Target, a bacterial asparaginase (possibly a single domain of it): MINASNKTKLVVCLSGGTIVKGSLNIRKYNRLSDYLNSQEADHFLTIYDAAMTGSKDKVVIINRNHIVWATPEK

Starting binder, a nanobody: QVQLVESGGGLVQAGGSLRLSCAASGFTDEENYMWWYRQAPGKEREWVAAINNVGGDTWYADSVKGRFTISRDNAKNTVYLQMNSLKPEDTAVYYCNVQILRPSGIFERYWGQGTQVTVSA

Predicted structure:
């Protein structure tokens, strides 16, 4: 079931309050939090199929330092 | 047409409590995220608390965690901010905000007019 690269749907809030909803590759991890706290997590995250204010179906690259909160979506 | 109307602001002494309300209209059951922000004179607007209508998740800024509680009454389409143990540094205009995920797949964002909260020493 789980392979070498997992994707998860998530919602993130950026420091300016913008909500981004999309998919993130969390590599071998099963939980978003495990990936984000790992040494392997990129400084810039690539959110696929992203929706945000005024746009959808984008690839959005986010600086991790500007994430206020993130929540996985089922 | 989306409208947000804040109320419940006022003058209160340090240690006191206030309950803010944000009455929302112009949208139905779309996935949305409602927020309280605040802005003190000469400072940047900052987020305070958030709540969604999917699962009822809540989030708080570190500066208010444990003192403020956000809640939602879906029947009234109204969001509340219960503010306890108020401090002078909580003095600000408090704004309600909503970000709605429309059927088109695009988020729309709307702001209220704000309500003044003043906490005296």
């Amino acid at each position: 079931m789980i392979n070498a690269s997992n994707k998860t749907k998530l919602v993130v809030c950026l420091s300016g309050g913008t909500i981004v909803k999309g998919s993130l590759n969390i590599r071998k991890y099963n939980r978003l939090s495990d990936y984000l706290n790992s040494q392997e997590a990129d400084h810039f995250l690539t959110i696929y199929d992203a929706a945000m204010t005024g746009s959808k179906d984008k690839v959005v690259i986010i600086n991790r330092n500007h994430i206020v909160w993130a929540t996985p979506e089922k | 047409q989306v409208q947000l109307v804040e109320s419940g602001g006022g003058l209160v002494q340090a240690g006191g409590s206030l309950r803010l309300s944000c009455a929302a209209s112009g949208f139905t059951d779309e996935e949305n995220y409602m927020w309280w922000y605040r802005q003190a004179p000469g400072k940047e607007r900052e987020w305070v608390a958030a709540i969604n209508n999917v699962g009822g998740d809540t989030w708080y800024a570190d500066s208010v965690k444990g003192r403020f509680t956000i809640s939602r009454d879906n029947a009234k389409n109204t969001v509340y901010l219960q503010m306890n143990s108020l401090k002078p540094e909580d003095t600000a205009v408090y704004y309600c905000n909503v970000q709605i995920l429309r059927p088109s797949g695009i988020f729309e964002r709307y702001w209220g007019q704000g309500t003044q909260v003043t906490v005296s020493a």

Residues are numbered sequentially along each chain, not by an antibody scheme. All structures and binding outcomes here were predicted computationally, and none was measured.

The site lay mostly on strands of the target. Its Val11, Cys13, Ile19, Val68 and Trp69 offered nonpolar surface, with polar Lys21, Thr71 and Glu73 alongside, and the site extended over the stretch from Ala51 to Lys56. Each candidate was compared with the incumbent, the best design up to that point.

## Candidate 1: position 105

Glutamate in place of Gly105, in CDR3, appeared to impair predicted binding. The glycine had only grazed the target's Ala51, Ser55 and Lys56. Glutamate adds charge and restricts the backbone, but the model could not place this variant reliably, so the cause remained unclear.

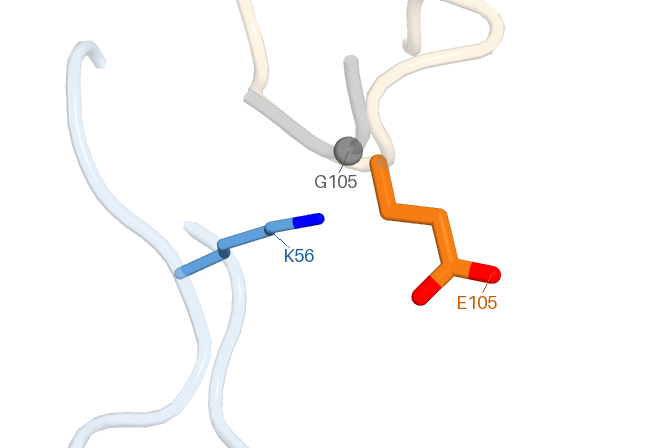
Glutamate in place of Gly105 near the target's Lys56, with the old side chain gray, the new one orange and target residues blue. Only one of the repeated predictions is pictured each time, with dashes for its possible hydrogen bonds; some don't hold up in repeat predictions, and the text doesn't count them.

## Candidate 2: positions 33, 104 and 105

Introduced together, lysine in place of Tyr33, glutamine in place of Ser104 and tyrosine in place of Gly105 weakened predicted binding. In CDR1, Tyr33 had rested against the target's Val11, Ile19 and Trp69, while in CDR3 the Ser104 backbone had hydrogen-bonded to the target's Lys56. A charged lysine would suit that nonpolar patch poorly, but no dependable complex emerged and no single substitution could be blamed.

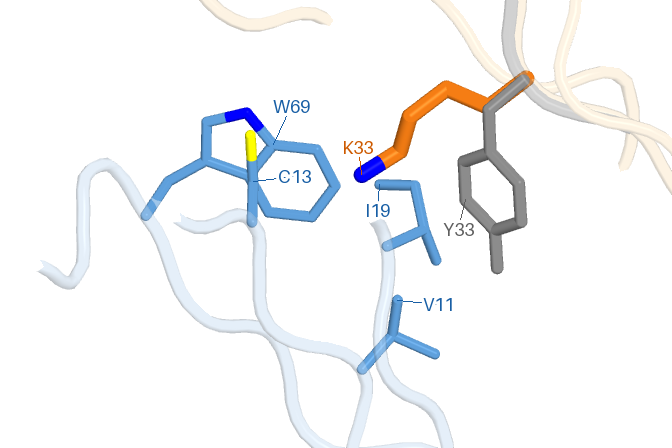
Lysine in place of Tyr33, overlaid on the incumbent's pose, with the target's Val11, Cys13, Ile19 and Trp69.

## Candidate 3: position 31

With tyrosine in place of Glu31, in CDR1, predicted affinity fell. The glutamate had formed a salt bridge with the target's Lys21, although it also lay near the like-charged Glu73. The variant's docking was uncertain, but the result suggested that the attraction had been worth more than the repulsion cost.

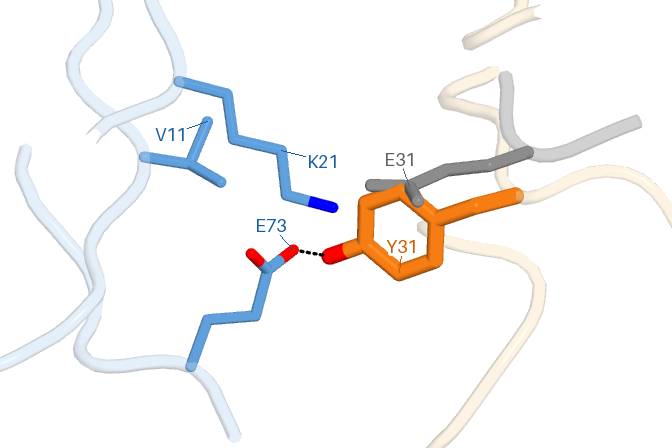
Tyrosine in place of Glu31, with the target's Val11, Lys21 and Glu73.

## Candidate 4: positions 31, 59 and 105

This candidate carried tyrosine in place of Glu31, tyrosine in place of Trp59 and alanine in place of Gly105, and it was predicted to bind less well. No trustworthy arrangement was found. The salt-bridging glutamate was gone again, and a smaller ring replaced the CDR2 tryptophan that had covered the target's Trp69 and Thr71. Since Tyr31 alone had already been unfavorable, the other substitutions could not be judged.

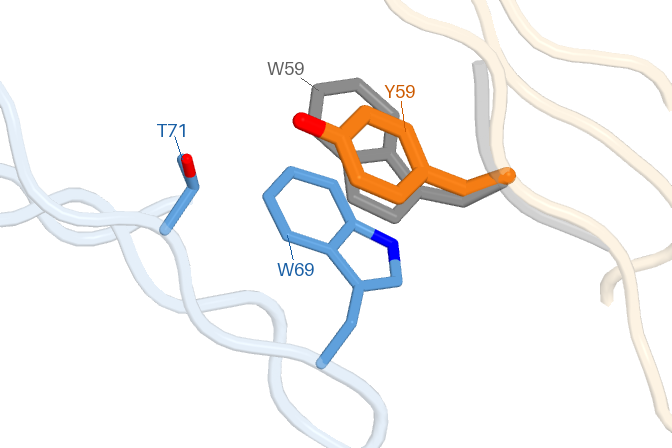
Tyrosine in place of Trp59, overlaid on the incumbent's pose, with the target's Trp69 and Thr71.

## Candidate 5: positions 57, 105 and 106

Introduced together, asparagine in place of Asp57, glutamate in place of Gly105 and valine in place of Ile106 improved predicted binding. In CDR2, Asp57 had made no lasting contact, whereas Asn57 hydrogen-bonded to the target's Thr71. In CDR3, Val106 kept isoleucine's packing against the target's Gly54, Ser55 and Lys56, and Glu105 remained peripheral.

The binder's Gln99 traded a hydrogen bond to the target's Ile19 backbone for one to Thr53, a residue that the binder's Phe107 and Arg109 now also touched. No substitution could take sole credit, and Glu105 had been unfavorable on its own. All three were carried forward in the new incumbent.

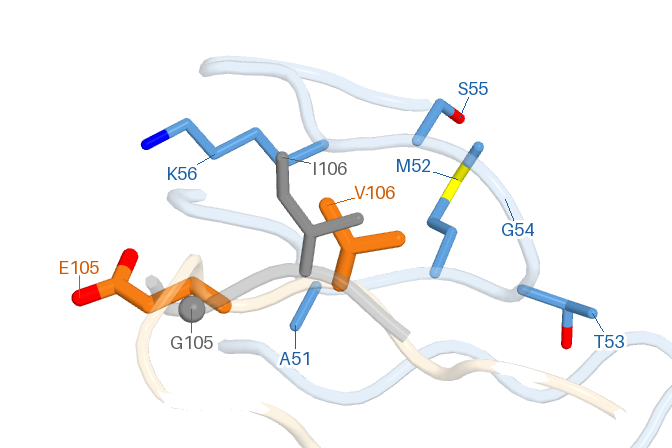
Valine in place of Ile106 and glutamate in place of Gly105, beside target residues Ala51 through Lys56.

## Candidate 6: position 59

With isoleucine in place of Trp59, predicted affinity dropped. Tryptophan had spanned the target's Trp69 and Thr71, but isoleucine reached only Trp69. The broad ring probably covered surface that a shorter, branched side chain could not.

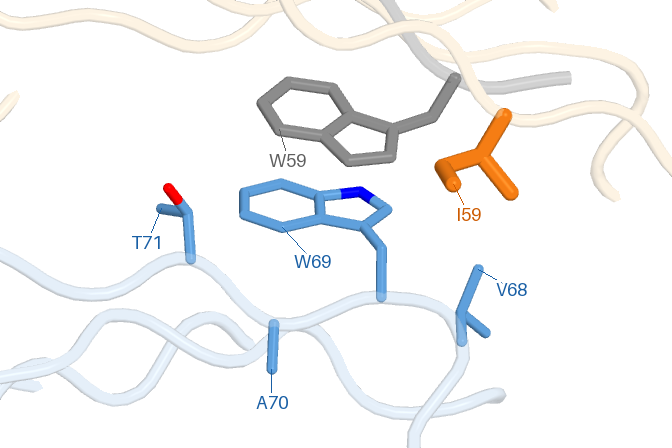
Isoleucine in place of Trp59, with the target's Val68, Trp69, Ala70 and Thr71.

## Candidate 7: position 104

Tryptophan in place of Ser104 appeared to impair binding in the model. In this incumbent the serine only brushed the target's Lys56, and the much larger ring did no more. The binder's Glu105 even gained a salt bridge with that lysine, so the contacts did not explain the decline.

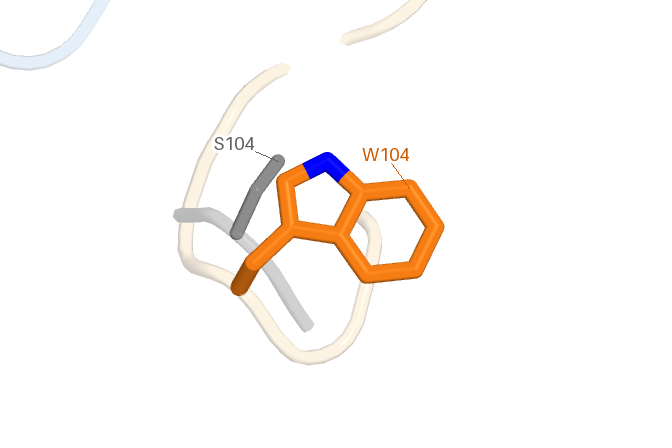
Tryptophan in place of Ser104, with no target residue near enough to be drawn.

## Candidate 8: positions 99, 107 and 109

Introduced together into CDR3, tyrosine in place of Gln99, valine in place of Phe107 and lysine in place of Arg109 severely weakened predicted binding. Gln99 and Arg109 had both hydrogen-bonded to the target's Gly17 backbone and contacted Thr53. Phe107 had lain against the target's Ile19, Lys21 and Ala51 through Thr53, pairing its backbone with Met52 and Gly54. The variant could not be placed with confidence. Disturbing polar anchors while removing a large ring was a plausible cause, though their shares were unknown.

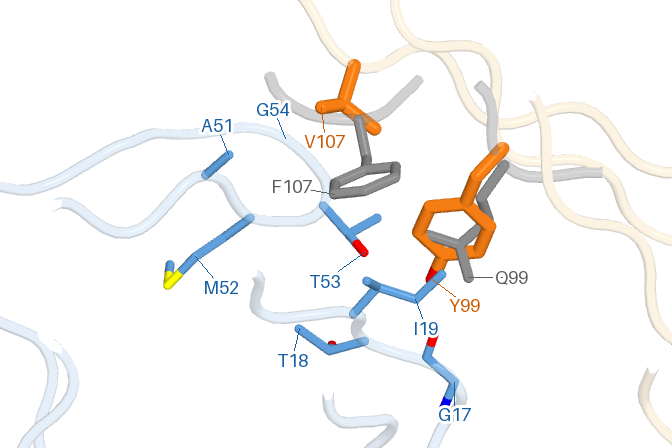
Valine in place of Phe107 and tyrosine in place of Gln99, overlaid on the incumbent's pose, with the target's Gly17 through Ile19 and Ala51 through Gly54.

## Candidate 9: position 101

With tyrosine in place of Leu101, in CDR3, predicted affinity decreased. Leucine had made only glancing contact with the target's Lys21 and Ala51. Tyrosine may have crowded the loop, but without a reliable model of the complex this remained a guess.

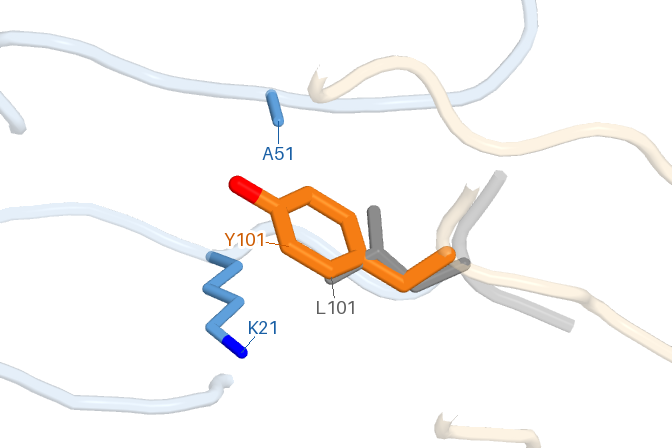
Tyrosine in place of Leu101, with the target's Lys21 and Ala51.

## Candidate 10: position 50

Threonine in place of Ala50, in CDR2, appeared to enhance predicted binding greatly. Alanine had scarcely reached the target's Trp69, whereas threonine packed against it. The slightly larger side chain probably filled a gap beside the ring. This candidate became the incumbent.

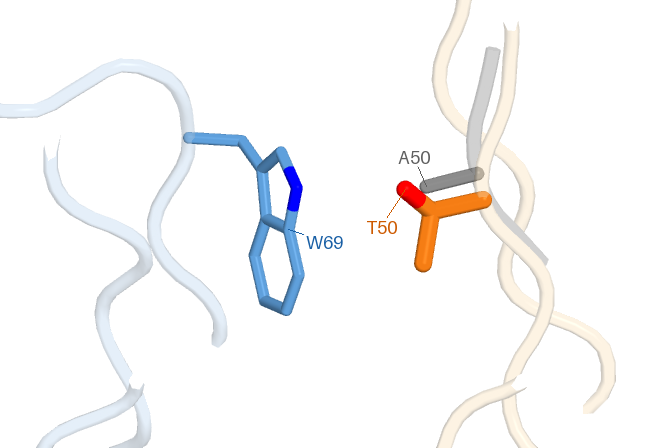
Threonine in place of Ala50, with the target's Trp69.

## Candidate 11: position 33

When introduced into this binder, phenylalanine in place of Tyr33 had essentially no effect on predicted binding. The ring still sat against the target's Val11, Ile19 and Trp69, and only the hydrogen bond to Glu73 disappeared. The hydroxyl therefore seemed to contribute little. The incumbent kept its tyrosine.

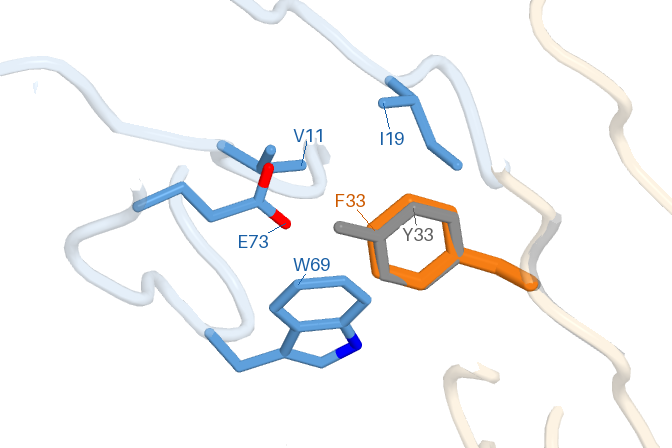
Phenylalanine in place of Tyr33, with the target's Val11, Ile19, Trp69 and Glu73.

## Candidate 12: positions 31, 59 and 107

With histidine in place of Glu31, isoleucine in place of Trp59 and threonine in place of Phe107, predicted affinity fell sharply. No convincing complex was obtained. The binder had given up the acid that paired with the target's Lys21, the ring over Trp69 and Thr71, and the ring against Ile19 and Met52. Only Ile59 had been tested alone, unfavorably, so the loss could not be apportioned.

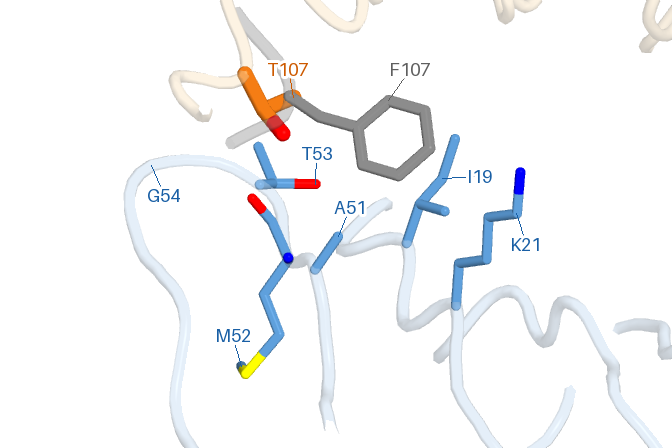
Threonine in place of Phe107, overlaid on the incumbent's pose, with the target's Ile19, Lys21 and Ala51 through Gly54.

## Candidate 13: position 35

Phenylalanine in place of Trp35, in CDR1, appeared to enhance binding in the model. It kept tryptophan's packing on the target's Cys13 and Ile19 but no longer touched Trp69, which gained a hydrogen bond with the binder's Thr50. The smaller ring may have let those two residues settle together. Phe35 was carried into the new incumbent.

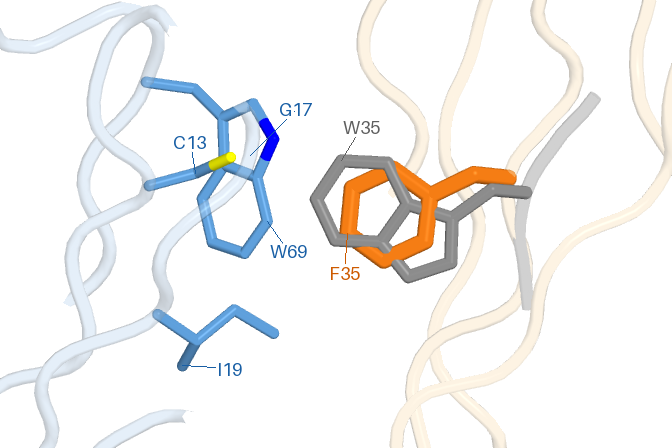
Phenylalanine in place of Trp35, with the target's Cys13, Gly17, Ile19 and Trp69.

## Candidate 14: positions 99, 105 and 106

Introduced together, valine in place of Gln99, tyrosine in place of Glu105 and glutamine in place of Val106 greatly impaired predicted binding. Val99 still touched the target's Ile19 but could not reproduce glutamine's hydrogen bonds to Gly17 and Thr53. Gln106 retained the target's Lys56 while losing Gly54 and Ser55. Tyr105 gained packing on the target's Ala51 and a hydrogen bond to the Asp49 backbone.

Elsewhere, the binder's Tyr33 lost contact with the target's Ile19, and hydrogen bonds from Thr50 to the target's Trp69 and from Phe107 to its Met52 disappeared. These widespread losses apparently outweighed the local gains.

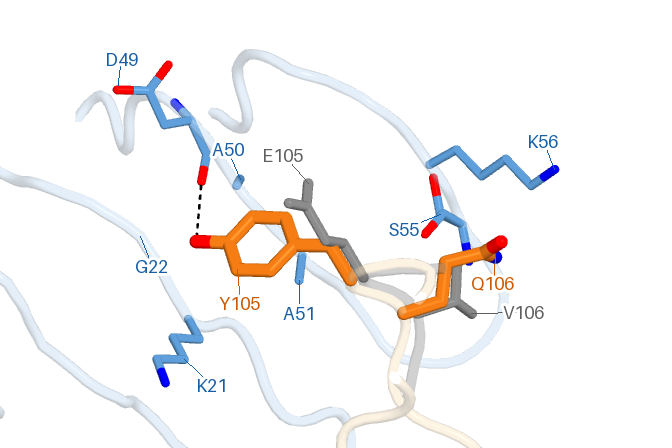
Tyrosine in place of Glu105 and glutamine in place of Val106, with target residues including Asp49, Ala51, Ser55 and Lys56.

## Candidate 15: position 59

With isoleucine in place of Trp59, now alongside Thr50 and Phe35, predicted affinity fell. Contact with the target's Thr71 was lost as before, and the binder's Phe35 also ceased to pack on the target's Cys13. The preference for tryptophan thus held in both backgrounds.

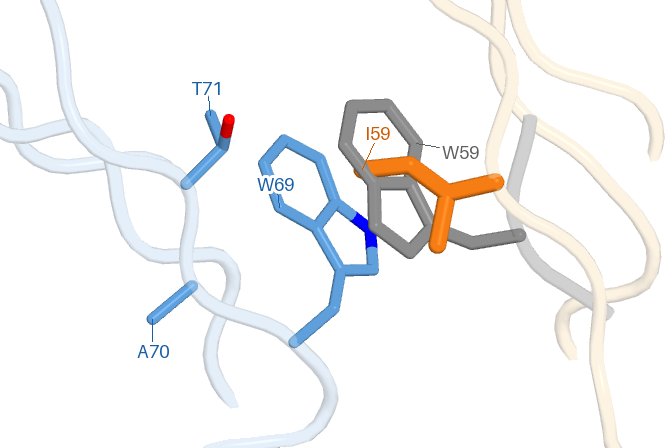
Isoleucine in place of Trp59, with the target's Trp69, Ala70 and Thr71.

## Candidate 16: position 35

Methionine in place of Phe35 appeared to impair predicted binding severely. It kept contact with the target's Ile19 but lost Cys13. The binder's Gln99 and Arg109 left the target's Thr53 and hydrogen-bonded to the backbone at Ile19 and Gly16, respectively, while the binder's Tyr37 met Gly17. Both aromatic residues tried here had reached Cys13, suggesting that a rigid ring held the interface better than a flexible chain.

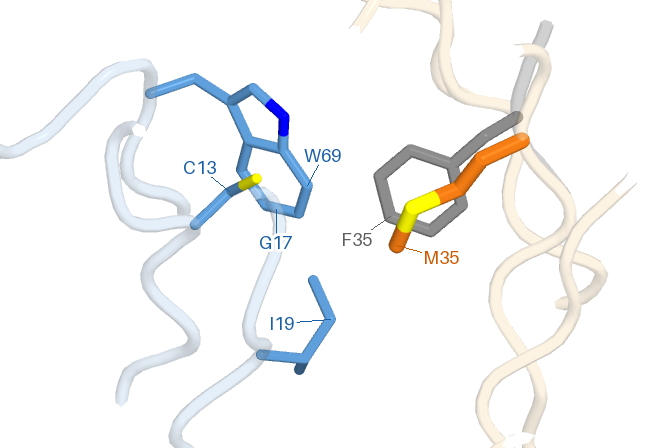
Methionine in place of Phe35, with the target's Cys13, Gly17, Ile19 and Trp69.

## The final design and the target's preferences

Candidate 13 was the best overall, with a confidently modeled interface and far better predicted binding than the starting design. It carried Phe35, Thr50, Asn57, Glu105 and Val106.

Final sequence: QVQLVESGGGLVQAGGSLRLSCAASGFTDEENYMFWYRQAPGKEREWVATINNVGGNTWYADSVKGRFTISRDNAKNTVYLQMNSLKPEDTAVYYCNVQILRPSEVFERYWGQGTQVTVSA

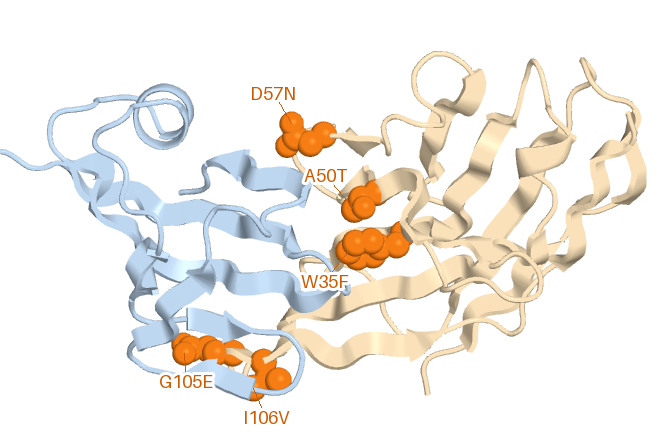
The final complex, with the target pale blue, the binder pale orange and side chains that differ from the start as orange spheres.

The predictions favored aromatic binder residues over the target's nonpolar strands: tyrosine or phenylalanine at 33, phenylalanine ahead of tryptophan at 35, and tryptophan at 59. Framework Trp47 also packed on the target's Val68 and Trp69, though it was never varied. Threonine at 50 suited the space beside that Trp69, and glutamate at 31 complemented the target's Lys21.

In CDR3, the predictions supported keeping Gln99 for hydrogen bonds to the target's Gly17 and Thr53, a branched nonpolar residue at 106 against Gly54 through Lys56, and Phe107 against Ile19, Lys21, Ala51 and Met52. That evidence was less direct, since these positions changed only in combinations. The predictions argued against replacing the acid at 31, exchanging the rings at 35 or 59 for aliphatic chains, and putting bulky aromatics at the peripheral positions 101 and 104.